# Fitting a nanobody to L-rhamnose mutarotase

A phenylalanine on a loop marks this site on the target, L-rhamnose mutarotase from Bacillota. Nearby lie a strand bearing aromatic side chains and a stretch of helical surface. The binder is a nanobody of 116 residues.

Target sequence: MNKSNKYAWTWRIKEEYLDEYVRMHENPWPEVLEEHKKAGIRNYSIFQNGNQFFYCFECDDVKAAFDYLSKSEICQKWNSITSKMVEGSFDLSDENTIRPLKEIFYLE

Starting binder: EVQLVESGGGLVQPGRSLTLSCAASGFTIGGWIMGWYRQAPGKQRELVAAILNDDTKYADSVKGRFTISRDNAKNSIYLQMNSLRPEDTALYYCAALHFNYPGVYWGQGTQVTVSS

Backbone model:
């Protein structure tokens, strides 16, 4: 049985920050990109539908990647900007809060 | 290693106050969504309070009685629980998540029992 190394989640962005959020991800800081690569993150895509964004990446050890990125000064700076853009639901029981989505289908 | 360690639980009489603490290690809490959840026997775990930057959210059942706060220098969050009621009896968990990465880190919980 193969373990999934794919991770997906969704988040809503405040309407007033949509254009800025999109521009930031279209023109990301090179150091932030490098830190994600060093963390072992691959095939990272973000999809938009209105103010809802869908995130997906591959990573063999997501806990190790997260430990690395949480200590990265440049990623902390990037995150301090983007964290202000998040639409205001912090209810972790809400399906639109940041949580890993269940993979229900895979085709090699 | 990311760890969250809760403390401050106990047995208290109705109408009294408690302060719960959650010390985080293995990461810096700034920029993380931090929160308190609780689970009473036979019930699902439910949100009590959460904080991200300057924004807070509270369950309706605790608004006006509970206050979440953070202390970045101690890498900790707190839950001030005033006017405690028997229905606040539960195991209280600290939780952390970062909006850019999947997953939620959980503490082991601290028991709060409100009884005469």
């Amino acid at each position: 049985m193969n373990k999934s190394n794919k991770y997906a989640w969704t988040w809503r962005i405040k309407e007033e920050y949509l254009d800025e959020y999109v521009r930031m991800h279209e023109n990301p800081w090179p150091e932030v990109l490098e830190e994600h690569k060093k963390a072992g993150i691959r095939n990272y895509s973000i999809f938009q539908n209105g103010n809802q964004f869908f995130y997906c990446f591959e990573c063999d050890d997501v806990k190790a990647a997260f430990d690395y990125l949480s200590k990265s000064e440049i990623c902390q700076k990037w995150n301090s900007i983007t964290s202000k853009m998040v639409e205001g639901s912090f209810d972790l029981s809400d399906e639109n809060t940041i949580r890993p989505l269940k993979e229900i289908f895979y085709l090699e | 290693e990311v760890q969250l360690v809760e403390s401050g639980g106990g047995l208290v009489q109705p109408g009294r106050s408690l302060t719960l603490s959650c010390a985080a290690s293995g990461f810096t809490i700034g920029g993380w969504i931090m929160g308190w959840y609780r689970q009473a026997p036979g019930k699902q775990r439910e949100l009590v309070a959460a904080i991200l930057n300057d924004d807070t959210k509270y369950a309706d059942s605790v608004k006006g009685r509970f206050t979440i706060s953070r202390d970045n220098a101690k890498n900790s969050i707190y839950l001030q629980m005033n006017s405690l009621r028997p229905e606040d009896t539960a195991l209280y968990y600290c939780a952390a998540l970062h909006f850019n990465y999947p997953g939620v880190y959980w503490g082991q919980g601290t028991q709060v029992t409100v009884s005469s």

All structures and outcomes here come from computational prediction of the interface, not from measurement. Numbering is sequential along each chain and follows no antibody scheme. Target residues are always marked as such, and all others belong to the binder. Each trial modifies the baseline, meaning the best design so far.

## CDR3 and its neighbours

Q: Trial 1 is F99R+V104W. In CDR3, F99 rests against target W11, T82, S83 and V86, and its backbone hydrogen-bonds to target W9. V104 grazes target L92. Is the variant predicted to hold on more tightly?

A: Seemingly not; its modelled grip loosens. No reliable pose emerges. Arginine may be ill suited to a largely nonpolar pocket, though the bulky tryptophan could also be responsible.

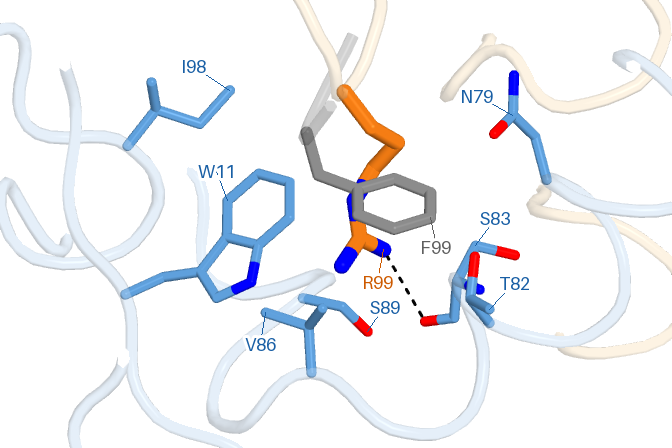
F99R beside target W11, T82, S83 and V86, with the old side chain gray, the new one orange and target residues blue. In every panel, a dashed line is a polar contact in that particular model; the discussion ignores those that don't recur across predictions.

Q: Trial 2 is H98L+P102V+Y105W, all in CDR3. H98 hydrogen-bonds to target N79, P102 lies against target Y7, W9, F57 and P100, and Y105 meets target F66. Does predicted binding improve on the baseline?

A: No, predicted binding is on a par, so the baseline stays. V102 touches target Y7 and F66, while L98 and W105 find no lasting partner. The binder shifts, losing the F99 backbone bond but gaining bonds from Y37 and N53 to the target backbone, which may compensate.

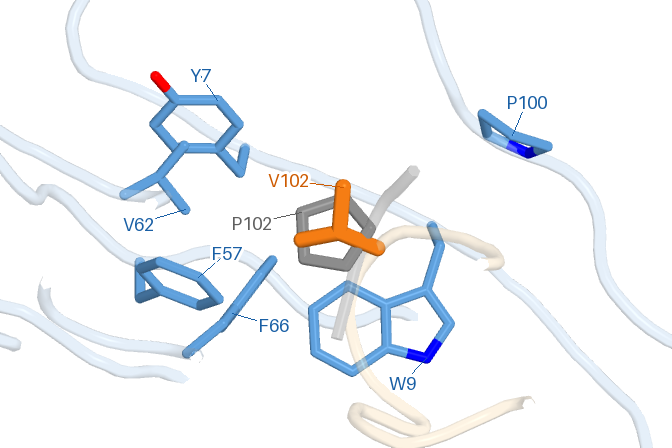
P102V among target Y7, W9, F57 and F66.

Q: Trial 3 is W32Y+L97I. W32 in CDR1 brushes target S70, and L97 in CDR3 leans on target L92. Is this expected to make a weaker binder?

A: No, predicted binding is essentially unchanged, and neither substitution is kept. Y32 remains marginal, I97 meets target I98, and K57 gains a hydrogen bond to the backbone of target F90. Both swaps preserve side-chain character, which probably explains the tolerance.

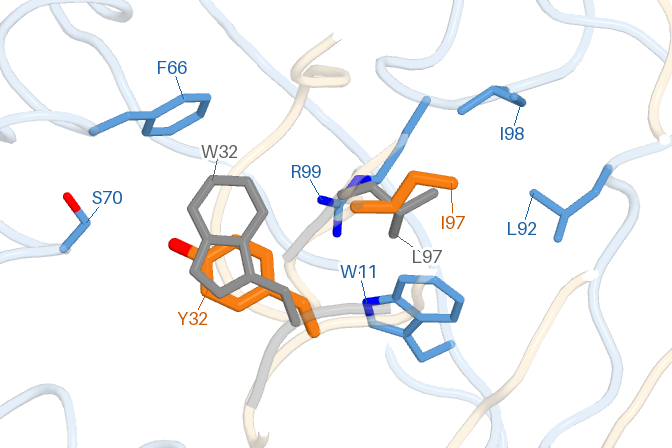
W32Y+L97I with target S70, L92 and I98.

Q: Trial 4 is L52Y+F99V+Y105S. L52 in CDR2 contacts target F90, F99 sits by target W11 and V86, and Y105 touches target F66. Does the modelled binder become less sticky?

A: Yes, it is predicted to be less sticky, and its placement is uncertain. Shrinking the aromatic residues at 99 and 105 plausibly removes useful packing, but the effect of Y52 cannot be separated out.

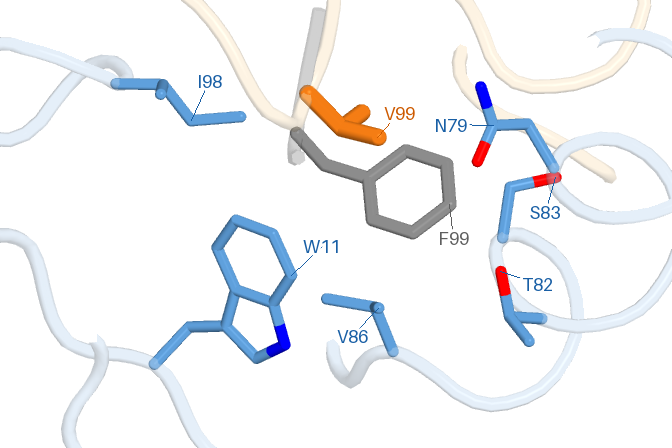
F99V beside target W11, T82, S83 and V86.

## Around the target's F90 loop

Q: Trial 5 is I33E+N100D. I33 in CDR1 lies against target W11 and F90, and N100 in CDR3 hydrogen-bonds to target N79. Is a tighter hold predicted?

A: Seemingly yes; the predicted hold tightens, and this becomes the baseline. E33 runs along target G88, S89 and F90, hydrogen-bonding to the serine side chain and the backbone of target S89 and F90. D100 makes only glancing contact, and some CDR3 packing is lost.

A carboxylate can accept hydrogen bonds from backbone amides and hydroxyls, which isoleucine cannot. That is a plausible source of the gain, although neither substitution is tested alone.

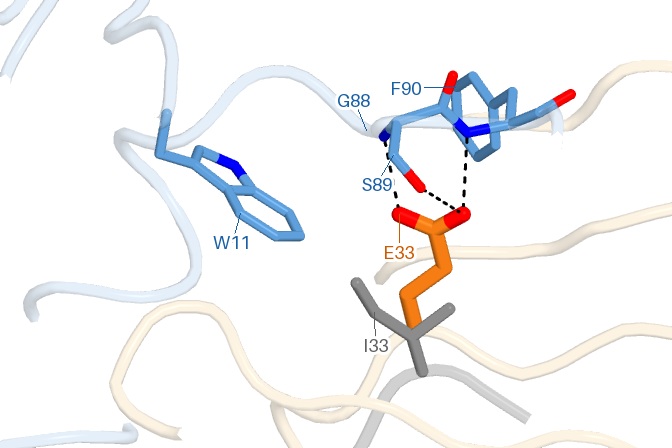
I33E with target W11, G88, S89 and F90.

Q: Trial 6 is K57N+L97F+F99Y. K57 in CDR2 touches target F90, L97 now nestles among target W11, L92 and I98, and F99 occupies its original pocket. Is computed binding better than the baseline's?

A: No, computed binding declines. N57 bonds to the backbone of target F90, but F97 loses target L92, Y99 loses target T82, and E33 slips off target G88. The larger side chains may fit less snugly.

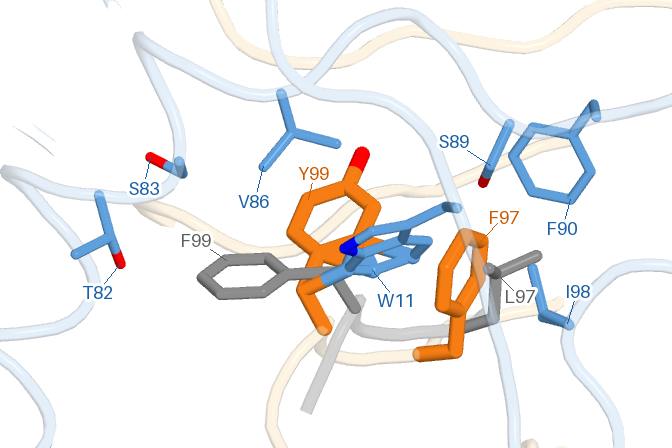
L97F+F99Y near target W11, T82, V86 and I98.

Q: Trial 7 is G26A+E33M, both in CDR1. G26 skims target S70, while E33 hydrogen-bonds to target S89 and F90. Does this make a weaker binder in the prediction?

A: Yes, it is predicted to be far weaker. A26 stays peripheral. M33 contacts target W11, S89 and F90 without glutamate's hydrogen bonds, suggesting that nonpolar packing is a poor replacement for them.

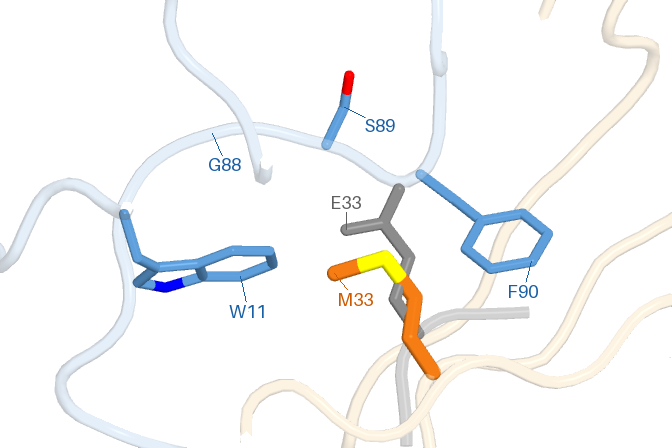
E33M with target W11, G88, S89 and F90.

Q: Trial 8 is A95W+L97Y. A95, at the base of CDR3, scarcely reaches target L92, and L97 contacts target W11, L92 and I98. Is the binder expected to become less sticky?

A: Yes, much less sticky in the model. There is no dependable pose to explain why, but large rings placed so close together may crowd the space beside target L92.

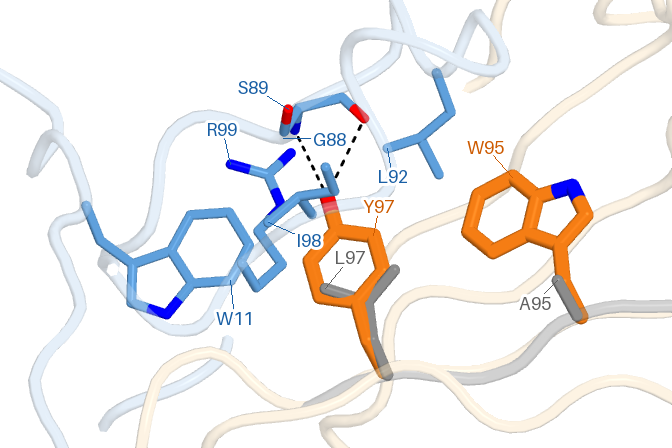
A95W+L97Y near target W11, L92 and I98.

Q: Trial 9 is E33R+D55N+L97V. E33 bonds to the target loop, D55 in CDR2 forms a salt bridge with target K14 and touches target F90, and L97 meets target W11, L92 and I98. Does the modelled variant hold on more tightly?

A: Seemingly not; its predicted grip loosens greatly, leaving no trustworthy pose. Reversing the charge at 33 and neutralizing 55 would be expected to disrupt their polar contacts, and valine has less reach than leucine. Any of these could contribute.

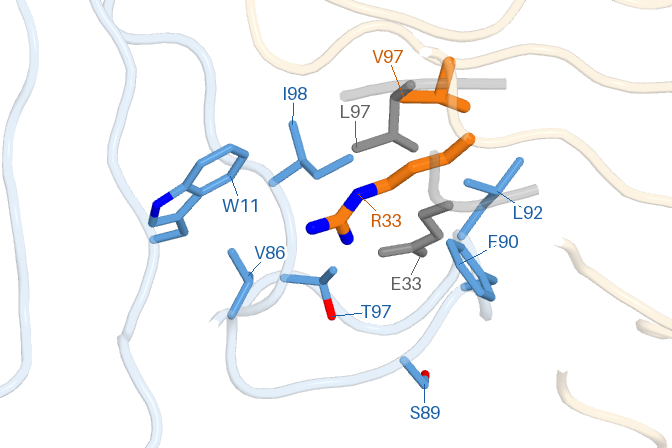
E33R+L97V with target W11, S89, F90, L92 and I98.

Q: Trial 10 is E33V+F99Y. E33 bonds to target S89 and F90, and F99 lies against target W11, T82, S83 and V86. Compared with the baseline, does predicted binding improve?

A: No, predicted binding declines. Y99 keeps those neighbours and adds hydrogen bonds to target W11, N79 and S83, while V33 only rests on target L92. The new bonds may fail to make up for releasing the loop.

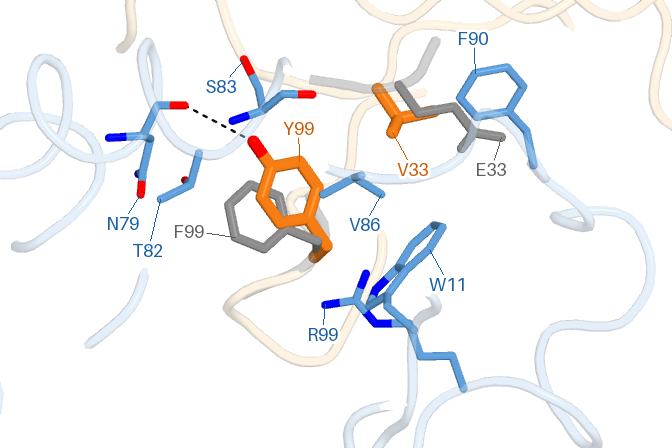
E33V+F99Y with target W11, N79, S83 and F90.

## The aromatic strand and the helices

Q: Trial 11 is G26E+G31E+P102A. The CDR1 glycines lightly touch target S70 and S83 respectively, and P102 now sits against target Y7, W9, V62 and P100. Is a weaker binder predicted?

A: Yes, the prediction is far weaker, with no settled placement. Alanine lacks the ring with which proline packs and restrains a loop. The glutamates might also distort CDR1, so the cause remains open.

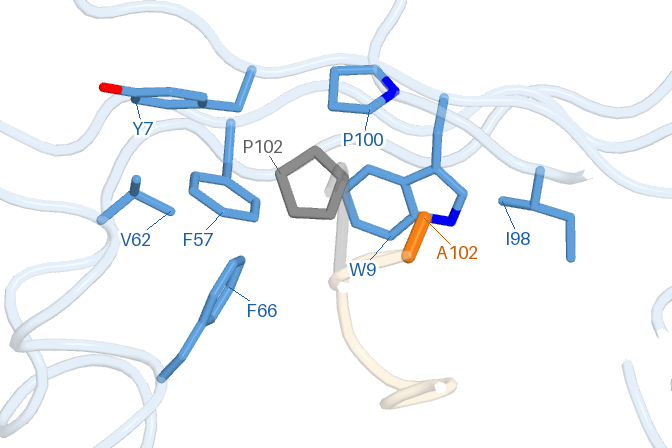
P102A among target Y7, W9, V62 and P100.

Q: Trial 12 is G31A+P102G+V104I. G31 grazes target S83, P102 meets the target's aromatic strand, and V104 now rests on target L92. Does the binder lose stickiness in the model?

A: Yes, it is predicted to be much less sticky. A31 reaches target Q76, but G102 and I104 make only faint contact. The binder shifts, and E33 loses its bond to the backbone of target S89. Since valine at 102 is tolerated in trial 2, lost nonpolar bulk may matter more than lost rigidity.

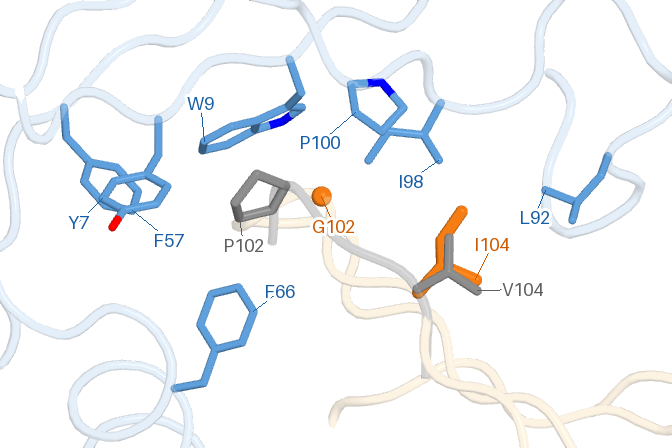
P102G+V104I with target Y7, W9, L92 and P100.

Q: Trial 13 is G31V+F99Q+D100L. G31 brushes target S83, F99 lies between target W11 and V86, and D100 skims target W9, Y44, F66 and N79. Is the variant expected to grip more tightly?

A: Seemingly not; its computed grip loosens sharply, and no contacts can be assigned with confidence. Losing the ring at 99 is again a plausible cause, though the nonpolar side chains at 31 and 100 may also fit poorly.

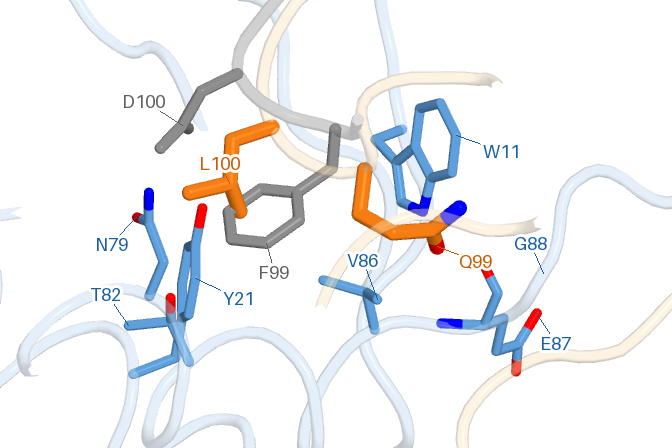
F99Q+D100L, laid onto the baseline's pose, near target W11, N79, T82 and V86.

Q: Trial 14 is H98N+G103W+V104L, all in CDR3. H98 leans on target N79, G103 has no consistent partner, and V104 touches target L92. Does modelled binding improve on the baseline?

A: Yes, modelled binding improves, and all three substitutions join the baseline. W103 covers target V62, K63 and F66, L104 keeps target L92, and N98 hydrogen-bonds to target N79. D100 now bonds to target N79 and T82.

Tryptophan's broad ring suits a nonpolar helix face. Together with the new bonds, it probably outweighs the loss of the D55 salt bridge and the F99 backbone bond.

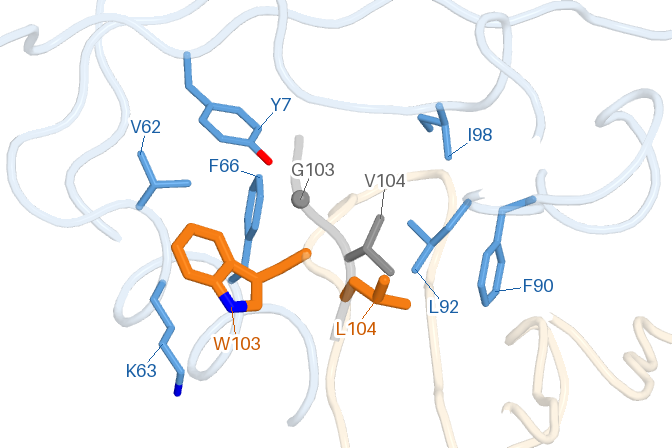
G103W+V104L with target V62, K63, F66 and L92.

Q: Trial 15 is E33V+D100N+Y105N. E33 hydrogen-bonds to the backbone of target F90, D100 to target N79 and T82, and Y105 to target D67. Is the result a weaker binder in the model?

A: Yes, it is computed to be far weaker. V33 touches target L92, N100 makes only slight contact, and N105 has no stable partner. N98 also loses its bond to target N79. Removing polar anchors across the interface likely explains the drop.

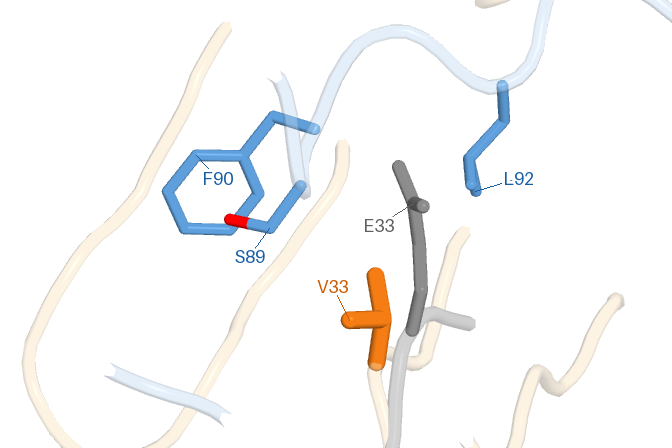
E33V beside target S89, F90 and L92.

Q: Trial 16 is N98D+W103M+L104V. N98 bonds to target N79, W103 lies on target V62, K63 and F66, and L104 meets target L92. Does predicted stickiness fall?

A: Yes, predicted stickiness falls steeply, and no convincing pose is found. Methionine and valine offer less packing surface, and D98 might repel nearby D100, but their effects cannot be separated.

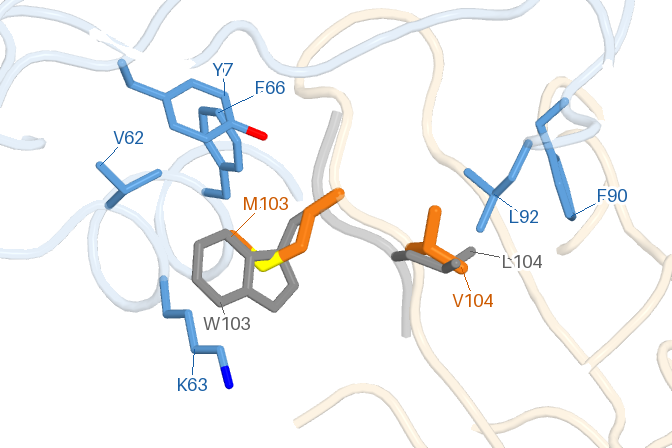
W103M+L104V with target V62, K63, F66 and L92.

## What this target wants from a binder

The best design comes from trial 14 and carries I33E+H98N+N100D+G103W+V104L. Its predicted binding is far better than the starting binder's, and its interface is modelled with moderate confidence.

Final binder: EVQLVESGGGLVQPGRSLTLSCAASGFTIGGWEMGWYRQAPGKQRELVAAILNDDTKYADSVKGRFTISRDNAKNSIYLQMNSLRPEDTALYYCAALNFDYPWLYWGQGTQVTVSS

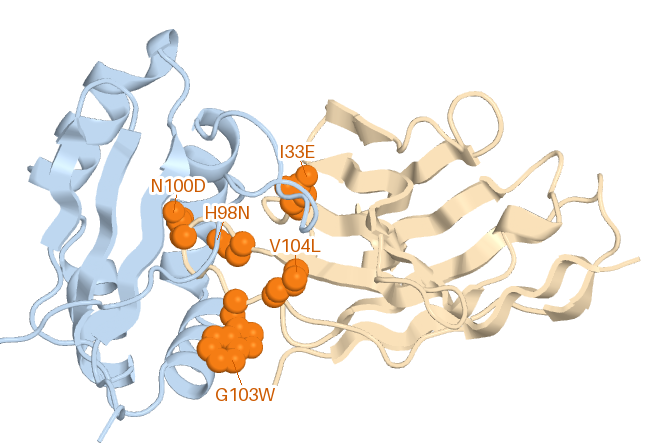
The whole final complex, with the target pale blue, the binder pale orange and side chains that differ from the start as orange spheres.

At the target loop, the predictions favor a hydrogen-bond acceptor, E33, reaching the backbone of target F90. Nearby, Y37, L104 and W106 gather around target L92, and a medium aliphatic residue at 97 meets target I98.

Across the strand and helices, they favor F99 against target W11 and V86, a compact nonpolar residue such as P102 by target Y7 and W9, and a broad aromatic, W103, on target V62, K63 and F66. Y101 adds helix packing, while the short polar side chains of N98 and D100 pair with target N79.

Because substitutions always come in groups, the warnings are inferences. The predictions disfavor nonpolar or positive residues at 33, the tested replacements for F99, large rings at 95 and 97, and alanine or glycine at 102.